# Reading a minibinder interface along an acidic strand

The target was a YubB ferredoxin-like domain-containing protein from the Terrabacteria group, possibly a single domain of it.

Target sequence: MGYRSDIRIVTTKDGFEKLKEFVKKYLEEKKLDIKEYNLLEELDTKADGKEQCYFGWNGLKWYEGDYPEVDAIMNGINYLGENEYSYRYMRIGESYDDIEEQSYDGEKDNEICLEYPNMIREFDDEYLKDLIEDKKLENLEENKEEIDI

Starting minibinder sequence: MPLFPRLKIPVDPDTGQFYVLIEVFLRDEDGNDYQIFKKIEYVNDLDEGRAILKEFFKKFRAAKRKFNALQ

The predicted pose of the binder on its target:
């Protein structure tokens, strides 16, 4: 029971190294176990290019202030921008309209044009297929009522 | 002393519309952040928001260089 998000980040190779350093330091200053709280060690997707890194997670509880592992990442990308490293950030929640992007084009890597995360929307086919197939059997509404279609 | 922006394109939960959120902060020697600029502009999609931020970035980068040269 909990609201979940998918997260994607794009940054430069130098930006990624700085982010790793920041997250580790942030967790150490908070006296938190790196193995438990360093989300950069638990990526669900990652692509390493010649100049760019693309990475992220699926199905995480993503609330700043509530989860130190989330704070480490979000303070980390803010630190990148403050130090003129470029990044793209996108979060997609469970609700249709719950989409958020944050970005910065830094001077330290301004020759690199970062890609943006590209999202697609999907239908929840399994939910409706299960529902329709159960109503075909009429197990839910067989008693005394007609089903609207 | 340094100027830094926060540049976001969130969705308004009440309307479902994208908007551009532009914030600029000034950090003092004690590490306190003061918001010195804020702009909100509603857009039809992410591409519109990204275009607005790209134009803001060009102007902000120039302004930041002038500000830093005075330090």
């Amino acid at each position: 029971m909990g609201y979940r998000s998918d997260i994607r980040i794009v940054t430069t190779k130098d930006g990624f190294e700085k982010l790793k350093e920041f997250v580790k330091k942030y967790l150490e200053e908070k006296k938190l176990d790196i193995k438990e709280y360093n989300l950069l060690e638990e990526l669900d997707t990652k692509a390493d290019g010649k100049e760019q890194c693309y990475f992220g997670w699926n199905g995480l509880k993503w609330y700043e202030g509530d989860y130190p592992e989330v704070d480490a990442i979000m303070n980390g990308i803010n630190y990148l921008g403050e130090n003129e490293y470029s990044y793209r950030y996108m979060r997609i929640g469970e609700s249709y309209d719950d989409i958020e992007e944050q970005s910065y084009d830094g001077e330290k890597d301004n020759e690199i044009c970062l890609e943006y995360p590209n999202m697609i929307r999907e239908f929840d086919d399994e939910y409706l297929k299960d529902l329709i197939e159960d109503k075909k059997l009429e197990n839910l509404e067989e008693n005394k009522e007609e089903i609207d279609i | 002393m340094p100027l830094f922006p926060r540049l976001k394109i969130p969705v308004d939960p009440d309307t479902g519309q994208f908007y551009v959120l532009i914030e600029v902060f000034l950090r003092d020697e004690d590490g306190n952040d003061y918001q010195i600029f804020k702009k909100i502009e509603y857009v039809n999609d992410l591409d519109e928001g990204r275009a607005i931020l790209k134009e803001f970035f060009k102007k902000f980068r120039a302004a930041k260089r002038k500000f830093n040269a005075l330090q």

The site centered on a target strand running from I99 to Y104, flanked by acidic loops and a helix bearing N78 and E82. The binder's first strand paired with it through backbone hydrogen bonds, while the binder's helix offered basic side chains to nearby glutamates. The binder had 71 residues, so any higher residue number belongs to the target.

All structures and outcomes here were predicted by computation, and none was measured in an experiment. Each variant was built on, and compared with, the best design so far, called the reference.

## The paired strands and the helix beside them

K8N was evaluated for its effect on binding, and the prediction was strongly unfavorable. K8, in the binder's first strand, had rested against target Q102. Asparagine is shorter, uncharged and less suited to a strand, any of which might have mattered, but the variant could not be placed reliably on the target.

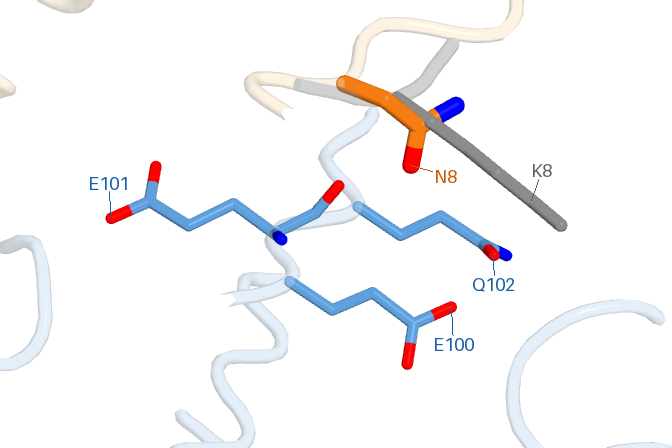
K8N near target E100, E101 and Q102, with the old side chain gray, the new one orange and target residues blue. Here and below, any dashes link polar atoms that lie close in one sampled model; the description keeps to bonds found in a majority of the models.

With P10K introduced, the predicted verdict was improvement. Proline had only grazed target I99 and E100, whereas lysine settled against E100. A positive charge probably suited this acidic neighbor, and removing proline may also have relaxed the strand. This variant became the reference.

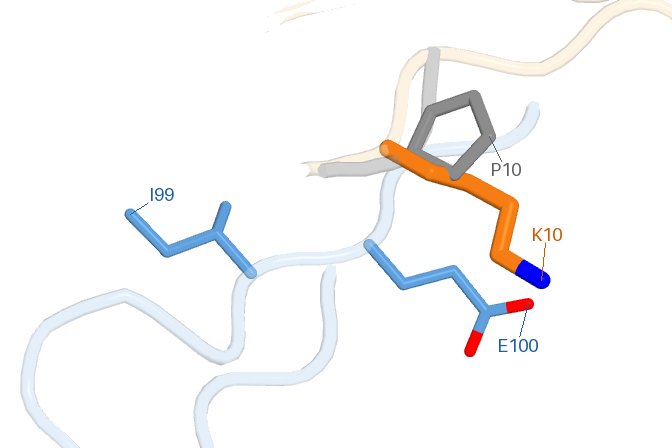
P10K beside target I99 and E100.

Together, M1H, R50K and F57W sharply reduced predicted binding. M1, in a loop, had made no lasting contact. On the binder's helix, R50 had formed a salt bridge to target E101 and leaned on Y116, while F57 lay against Y104 and D105. No dependable complex emerged, and the loss could not be assigned to one mutation.

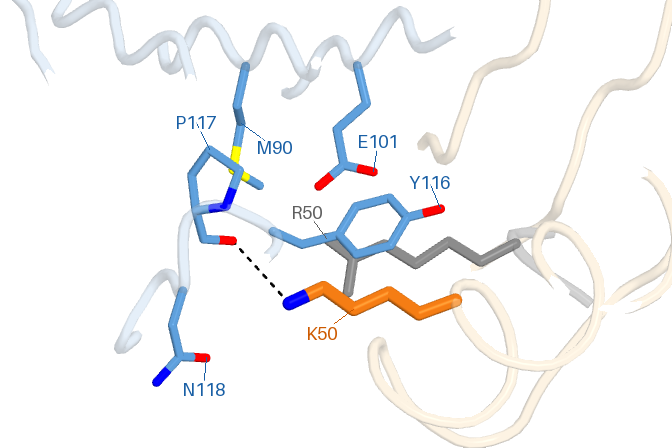
R50K among target M90, E101, Y116, P117 and N118.

Carrying R6E, the binder was expected to attach less firmly. R6 had reached from the first strand to the target helix, hydrogen bonding to N78 and forming a salt bridge with E82. Glutamate only brushed N78, and its negative charge was presumably unwelcome near E82.

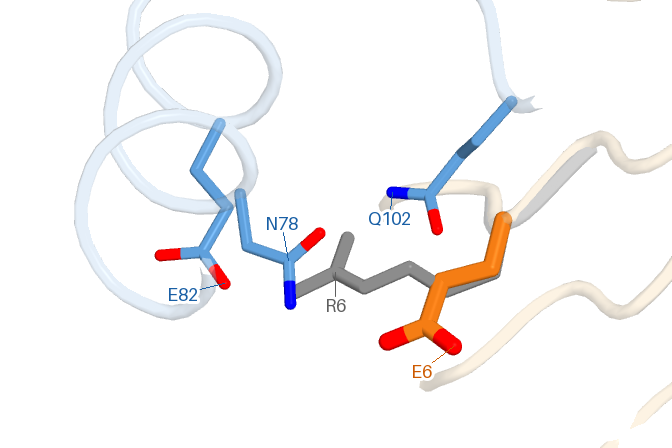
R6E with target N78, E82 and Q102.

The computed call on L7I was neutral. Either residue made the backbone hydrogen bond to target S103, which needs no particular side chain. Elsewhere, binder K8 gained a salt bridge to E100, R50 a hydrogen bond to the P117 backbone, and F57 a contact with S103, while V11 lost its backbone bond to I99. Leucine stayed.

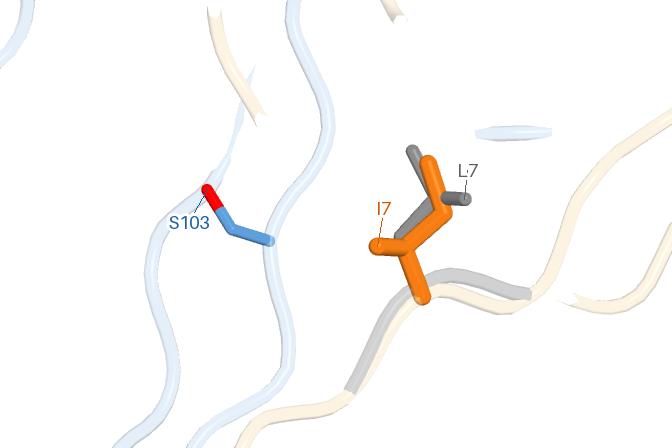
L7I next to target S103.

For R6H, the modelled verdict was impairment. Histidine still touched target N78 but made neither the hydrogen bond nor the E82 salt bridge. Since a mostly neutral replacement also fell short, arginine's reach and positive charge seemed valuable in themselves.

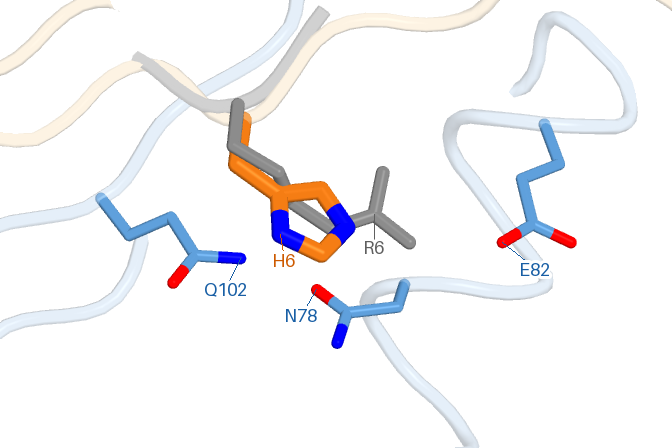
R6H with target N78, E82 and Q102.

Relative to the reference, K8H, V11K and F18V greatly reduced predicted binding. K8 had contacted target Q102, V11 had met D97 and bonded to the I99 backbone, and F18 had covered I99 from the binder's second strand. Poorer nonpolar packing around I99 was one possible cause, but the bound arrangement was too uncertain to tell.

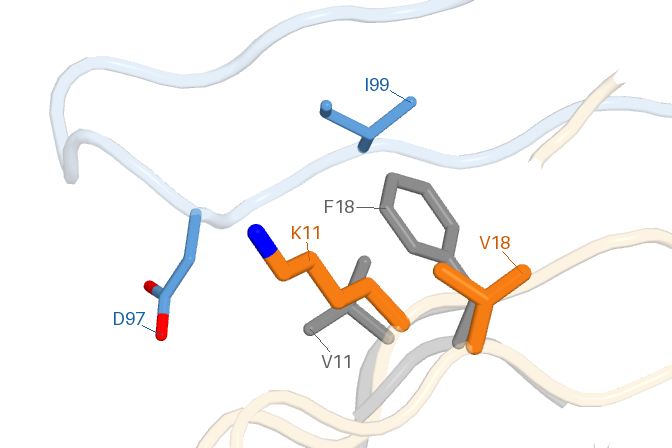
V11K and F18V near target D97 and I99.

## The helix facing E107 and E101

With R65K, the binder was predicted to hold about as firmly as before. Arginine had formed a salt bridge with E107 in a target loop, and lysine found no stable partner. That bridge apparently contributed little, as is common for exposed charge pairs. The mutation was not kept.

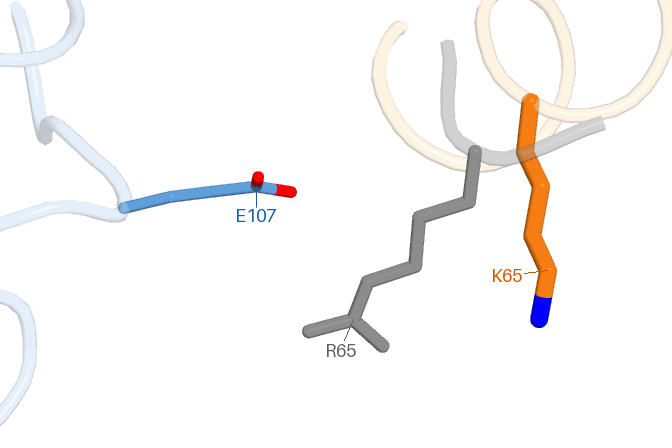
R65K near target E107.

L46R drew an unfavorable prediction. Leucine, on the binder's helix, had skimmed target M90 and E101, and arginine made a salt bridge to E101. Binder K8 also gained a bridge to E100, while V11 lost its backbone bond to I99. Because R50 already paired with E101, another arginine may have crowded the spot with positive charge.

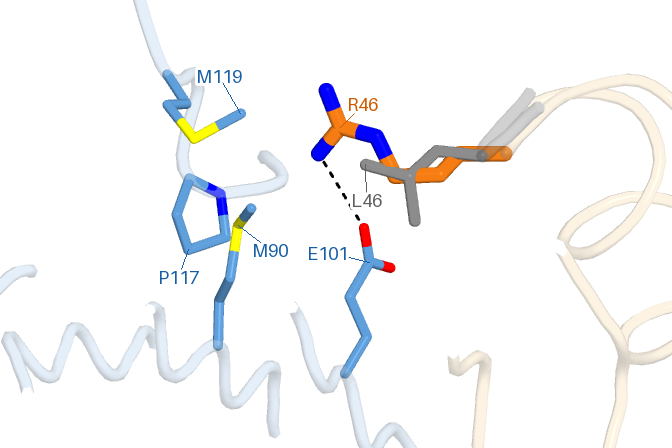
L46R among target M90, E101, P117 and M119.

When R50Q was introduced, the predicted verdict was severe impairment, with no trustworthy placement on the target. Glutamine can hydrogen bond, but it lacks the charge behind arginine's salt bridge to E101 and has less reach toward Y116. This single mutation showed how sensitive the position was.

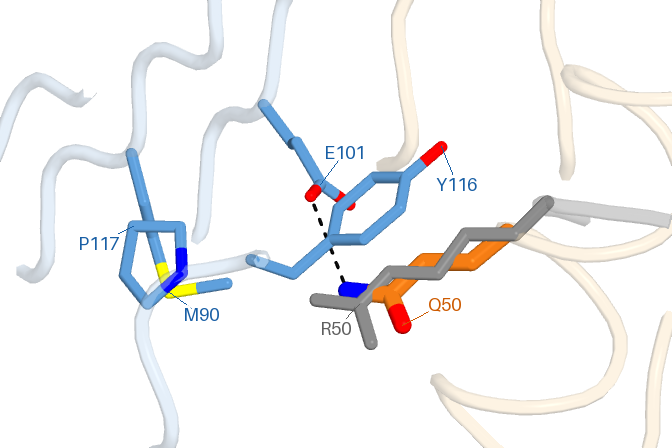
R50Q with target M90, E101, Y116 and P117.

The combination of F18N, R50V and K64H cut modelled binding drastically. It replaced the binder's ring against I99, its arginine at E101 and Y116, and its lysine bridging to E84. The resulting complex was unresolved. Losing R50 might have been enough, although this variant could not separate the effects.

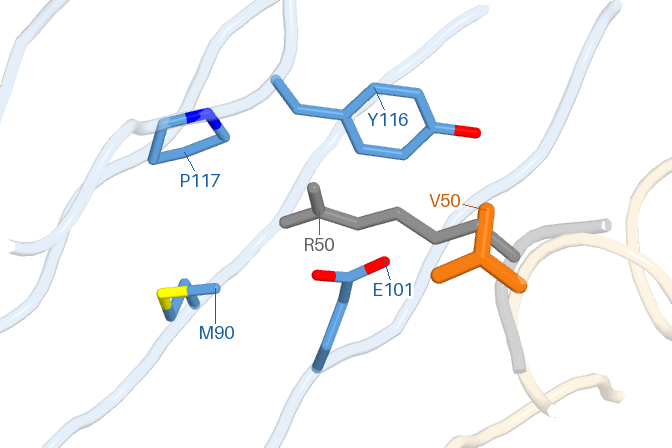
R50V, laid onto the earlier design's pose, with target M90, E101, Y116 and P117.

Carrying R50Y, the binder was expected to attach far less firmly, and it found no well-defined position. Tyrosine could in principle stack with target Y116, but it could not replace the salt bridge to E101.

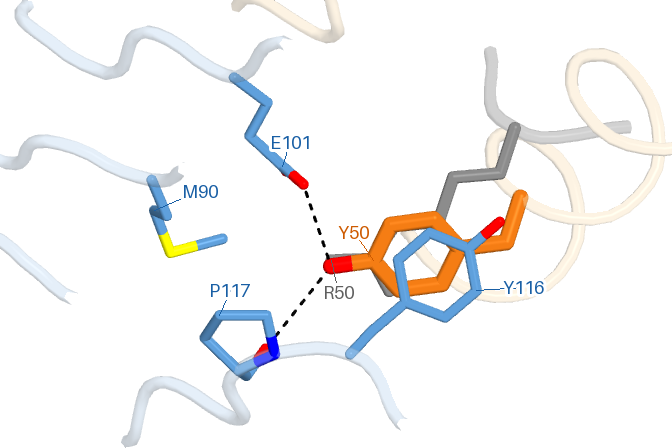
R50Y with target M90, E101, Y116 and P117.

## Along the first strand and across the helix

P5M, K8H and K10N were evaluated together, and the computed call was strongly unfavorable. These first-strand positions had lain against target Y104, Q102 and E100, respectively. Removing lysines beside an acidic strand plausibly hurt, but without a reliable complex that remained a guess.

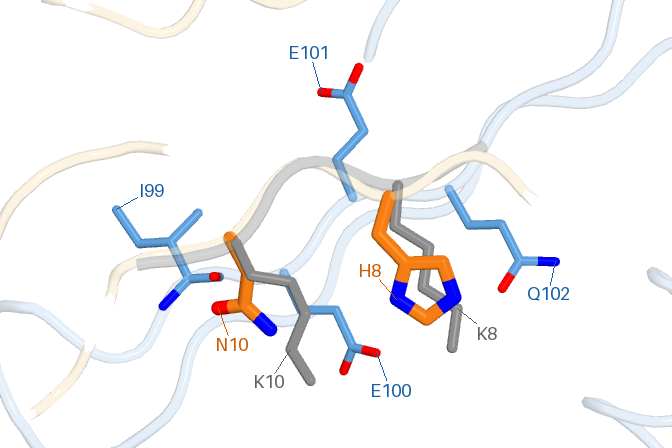
K8H and K10N, laid onto the earlier design's pose, with target I99, E100, E101 and Q102.

For L7K, V11E and R65G, the predicted verdict was a large impairment. L7 and V11 had made backbone bonds to target S103 and I99, and R65 had bridged to E107. No new contacts could be trusted. Glutamate near D97 might have been repelled, lysine might have disturbed the strand pairing, and glycine tends to loosen helices.

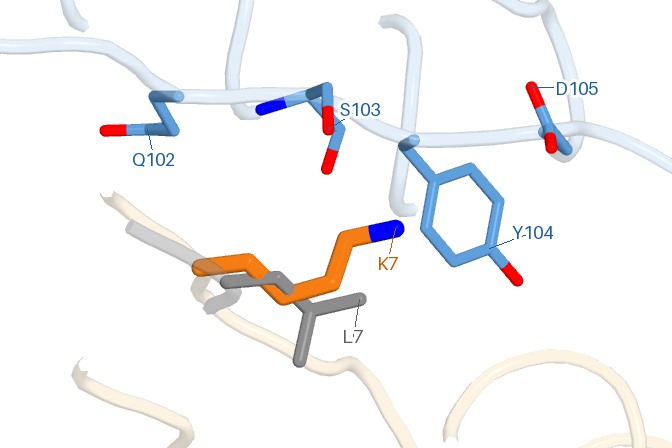
L7K, laid onto the earlier design's pose, with target Q102, S103, Y104 and D105.

A63L did essentially nothing to predicted binding. Neither side chain at this helix position engaged the target consistently, so the added bulk apparently had nothing to grip. Binder V11 lost its backbone bond to I99 without evident cost, and alanine was retained.

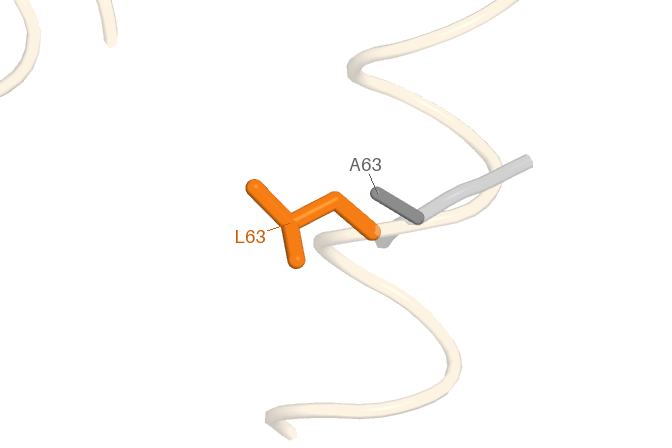
A63L, with no target residue close enough to be drawn.

With R50W, the binder was predicted to hold much less firmly, and its placement was again uncertain. Tryptophan offered a broad surface for Y116 but no charge for E101. As with glutamine and tyrosine, a neutral side chain seemed unable to do arginine's job.

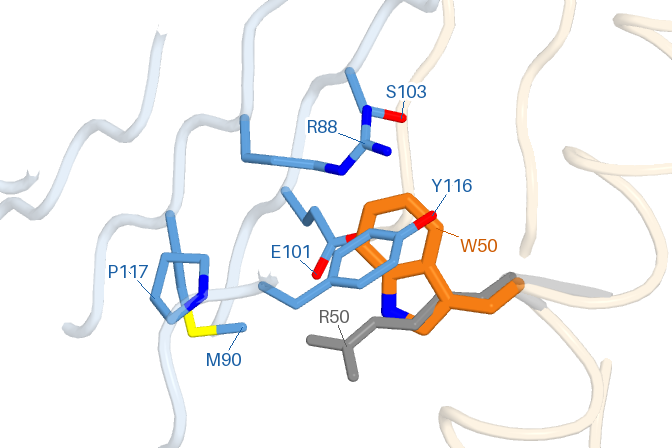
R50W among target R88, M90, E101, S103, Y116 and P117.

The computed call on M1S, K10A and K64D was unfavorable. Position 1 still had no lasting contact, alanine only grazed I99 and E100, and aspartate gave up the salt bridge to E84. New bridges from binder K8 to E100 and R61 to E84 did not make up the difference. Reduced positive charge was a plausible shared cause, and the reference still carried only P10K.

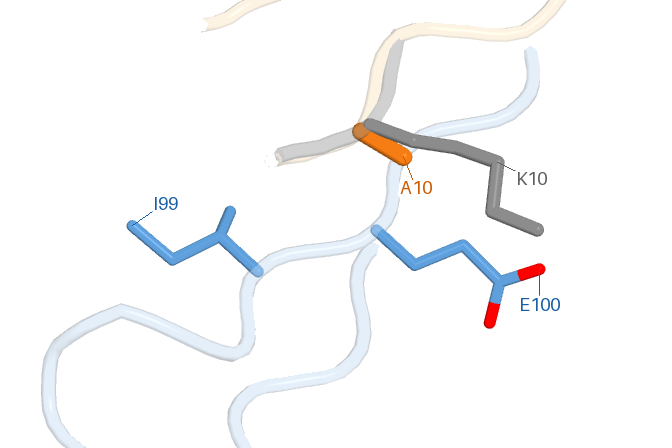
K10A beside target I99 and E100.

## Around Y104 and D105

With F57N introduced, the predicted verdict was a large improvement. Asparagine kept the helix's contacts with target Y104 and D105 and added a hydrogen bond to the D105 backbone, which phenylalanine's ring cannot make. Binder K54 gained a salt bridge to D105, though it also approached the like-charged R88. R61 met Y104, and V11 lost its backbone bond to I99. A small polar side chain probably fitted this junction of strand and loop better. The variant became the reference.

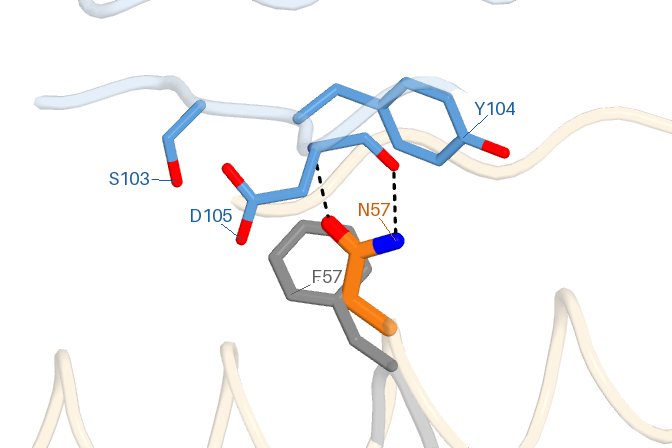
F57N with target S103, Y104 and D105.

Relative to that reference, P2L, K54H and N68D improved predicted binding and were kept. Leucine, in the first strand, reached target E82, where proline had made no steady contact. Histidine removed the charge conflict with R88 but gave up the salt bridge to D105, which it only brushed. Helix position 68 remained disengaged. Binder F60 gained contact with Y104 as R61 lost it, and K64 rested against E84 without its salt bridge. No single mutation could be given the credit.

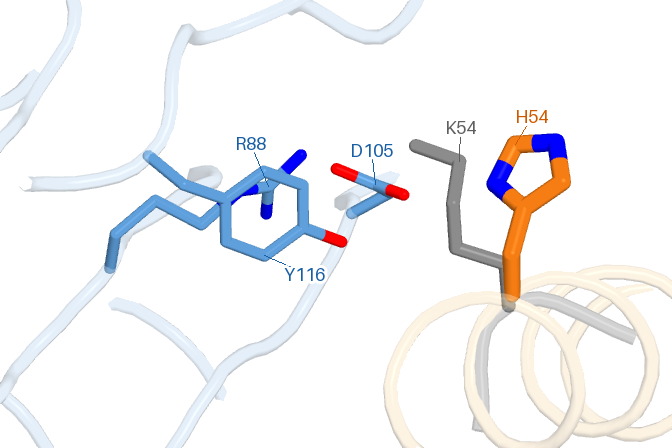
K54H with target R88, D105 and Y116.

## The interface as a whole

The best design carried P2L, P10K, K54H, F57N and N68D. It ranked far above the start in predicted binding, and its interface was modelled with confidence.

Final sequence: MLLFPRLKIKVDPDTGQFYVLIEVFLRDEDGNDYQIFKKIEYVNDLDEGRAILHEFNKKFRAAKRKFDALQ

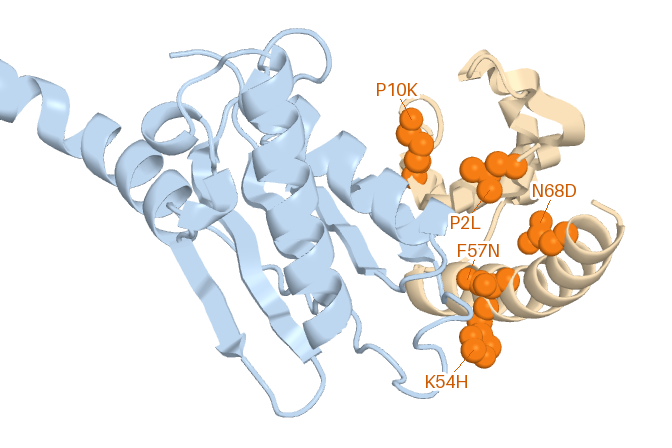
The final complex, with the target pale blue, the binder pale orange and side chains that differ from the start as orange spheres.

The predictions favored a binder that paired its first strand with the target's, through backbone bonds from L7 to S103 and I9 to E101, with P5 against Y104 and F18 against I99. Lysine was preferred over asparagine at position 8 and over proline at 10, although K10 was not among the final steady contacts. Arginine was favored at 6, facing N78 and E82, and especially at 50, facing E101 and Y116. Position 57 did best with a small polar side chain able to bond to the D105 backbone.

Conservative changes at 7 and 65 were tolerated, as was leucine at 63, and V11's backbone bond appeared dispensable. The changes to avoid were replacing R6, K8 or R50 and adding an arginine at 46. In these models, the acidic site favored positive charge at particular positions, and an extra salt bridge was no guarantee of a better design.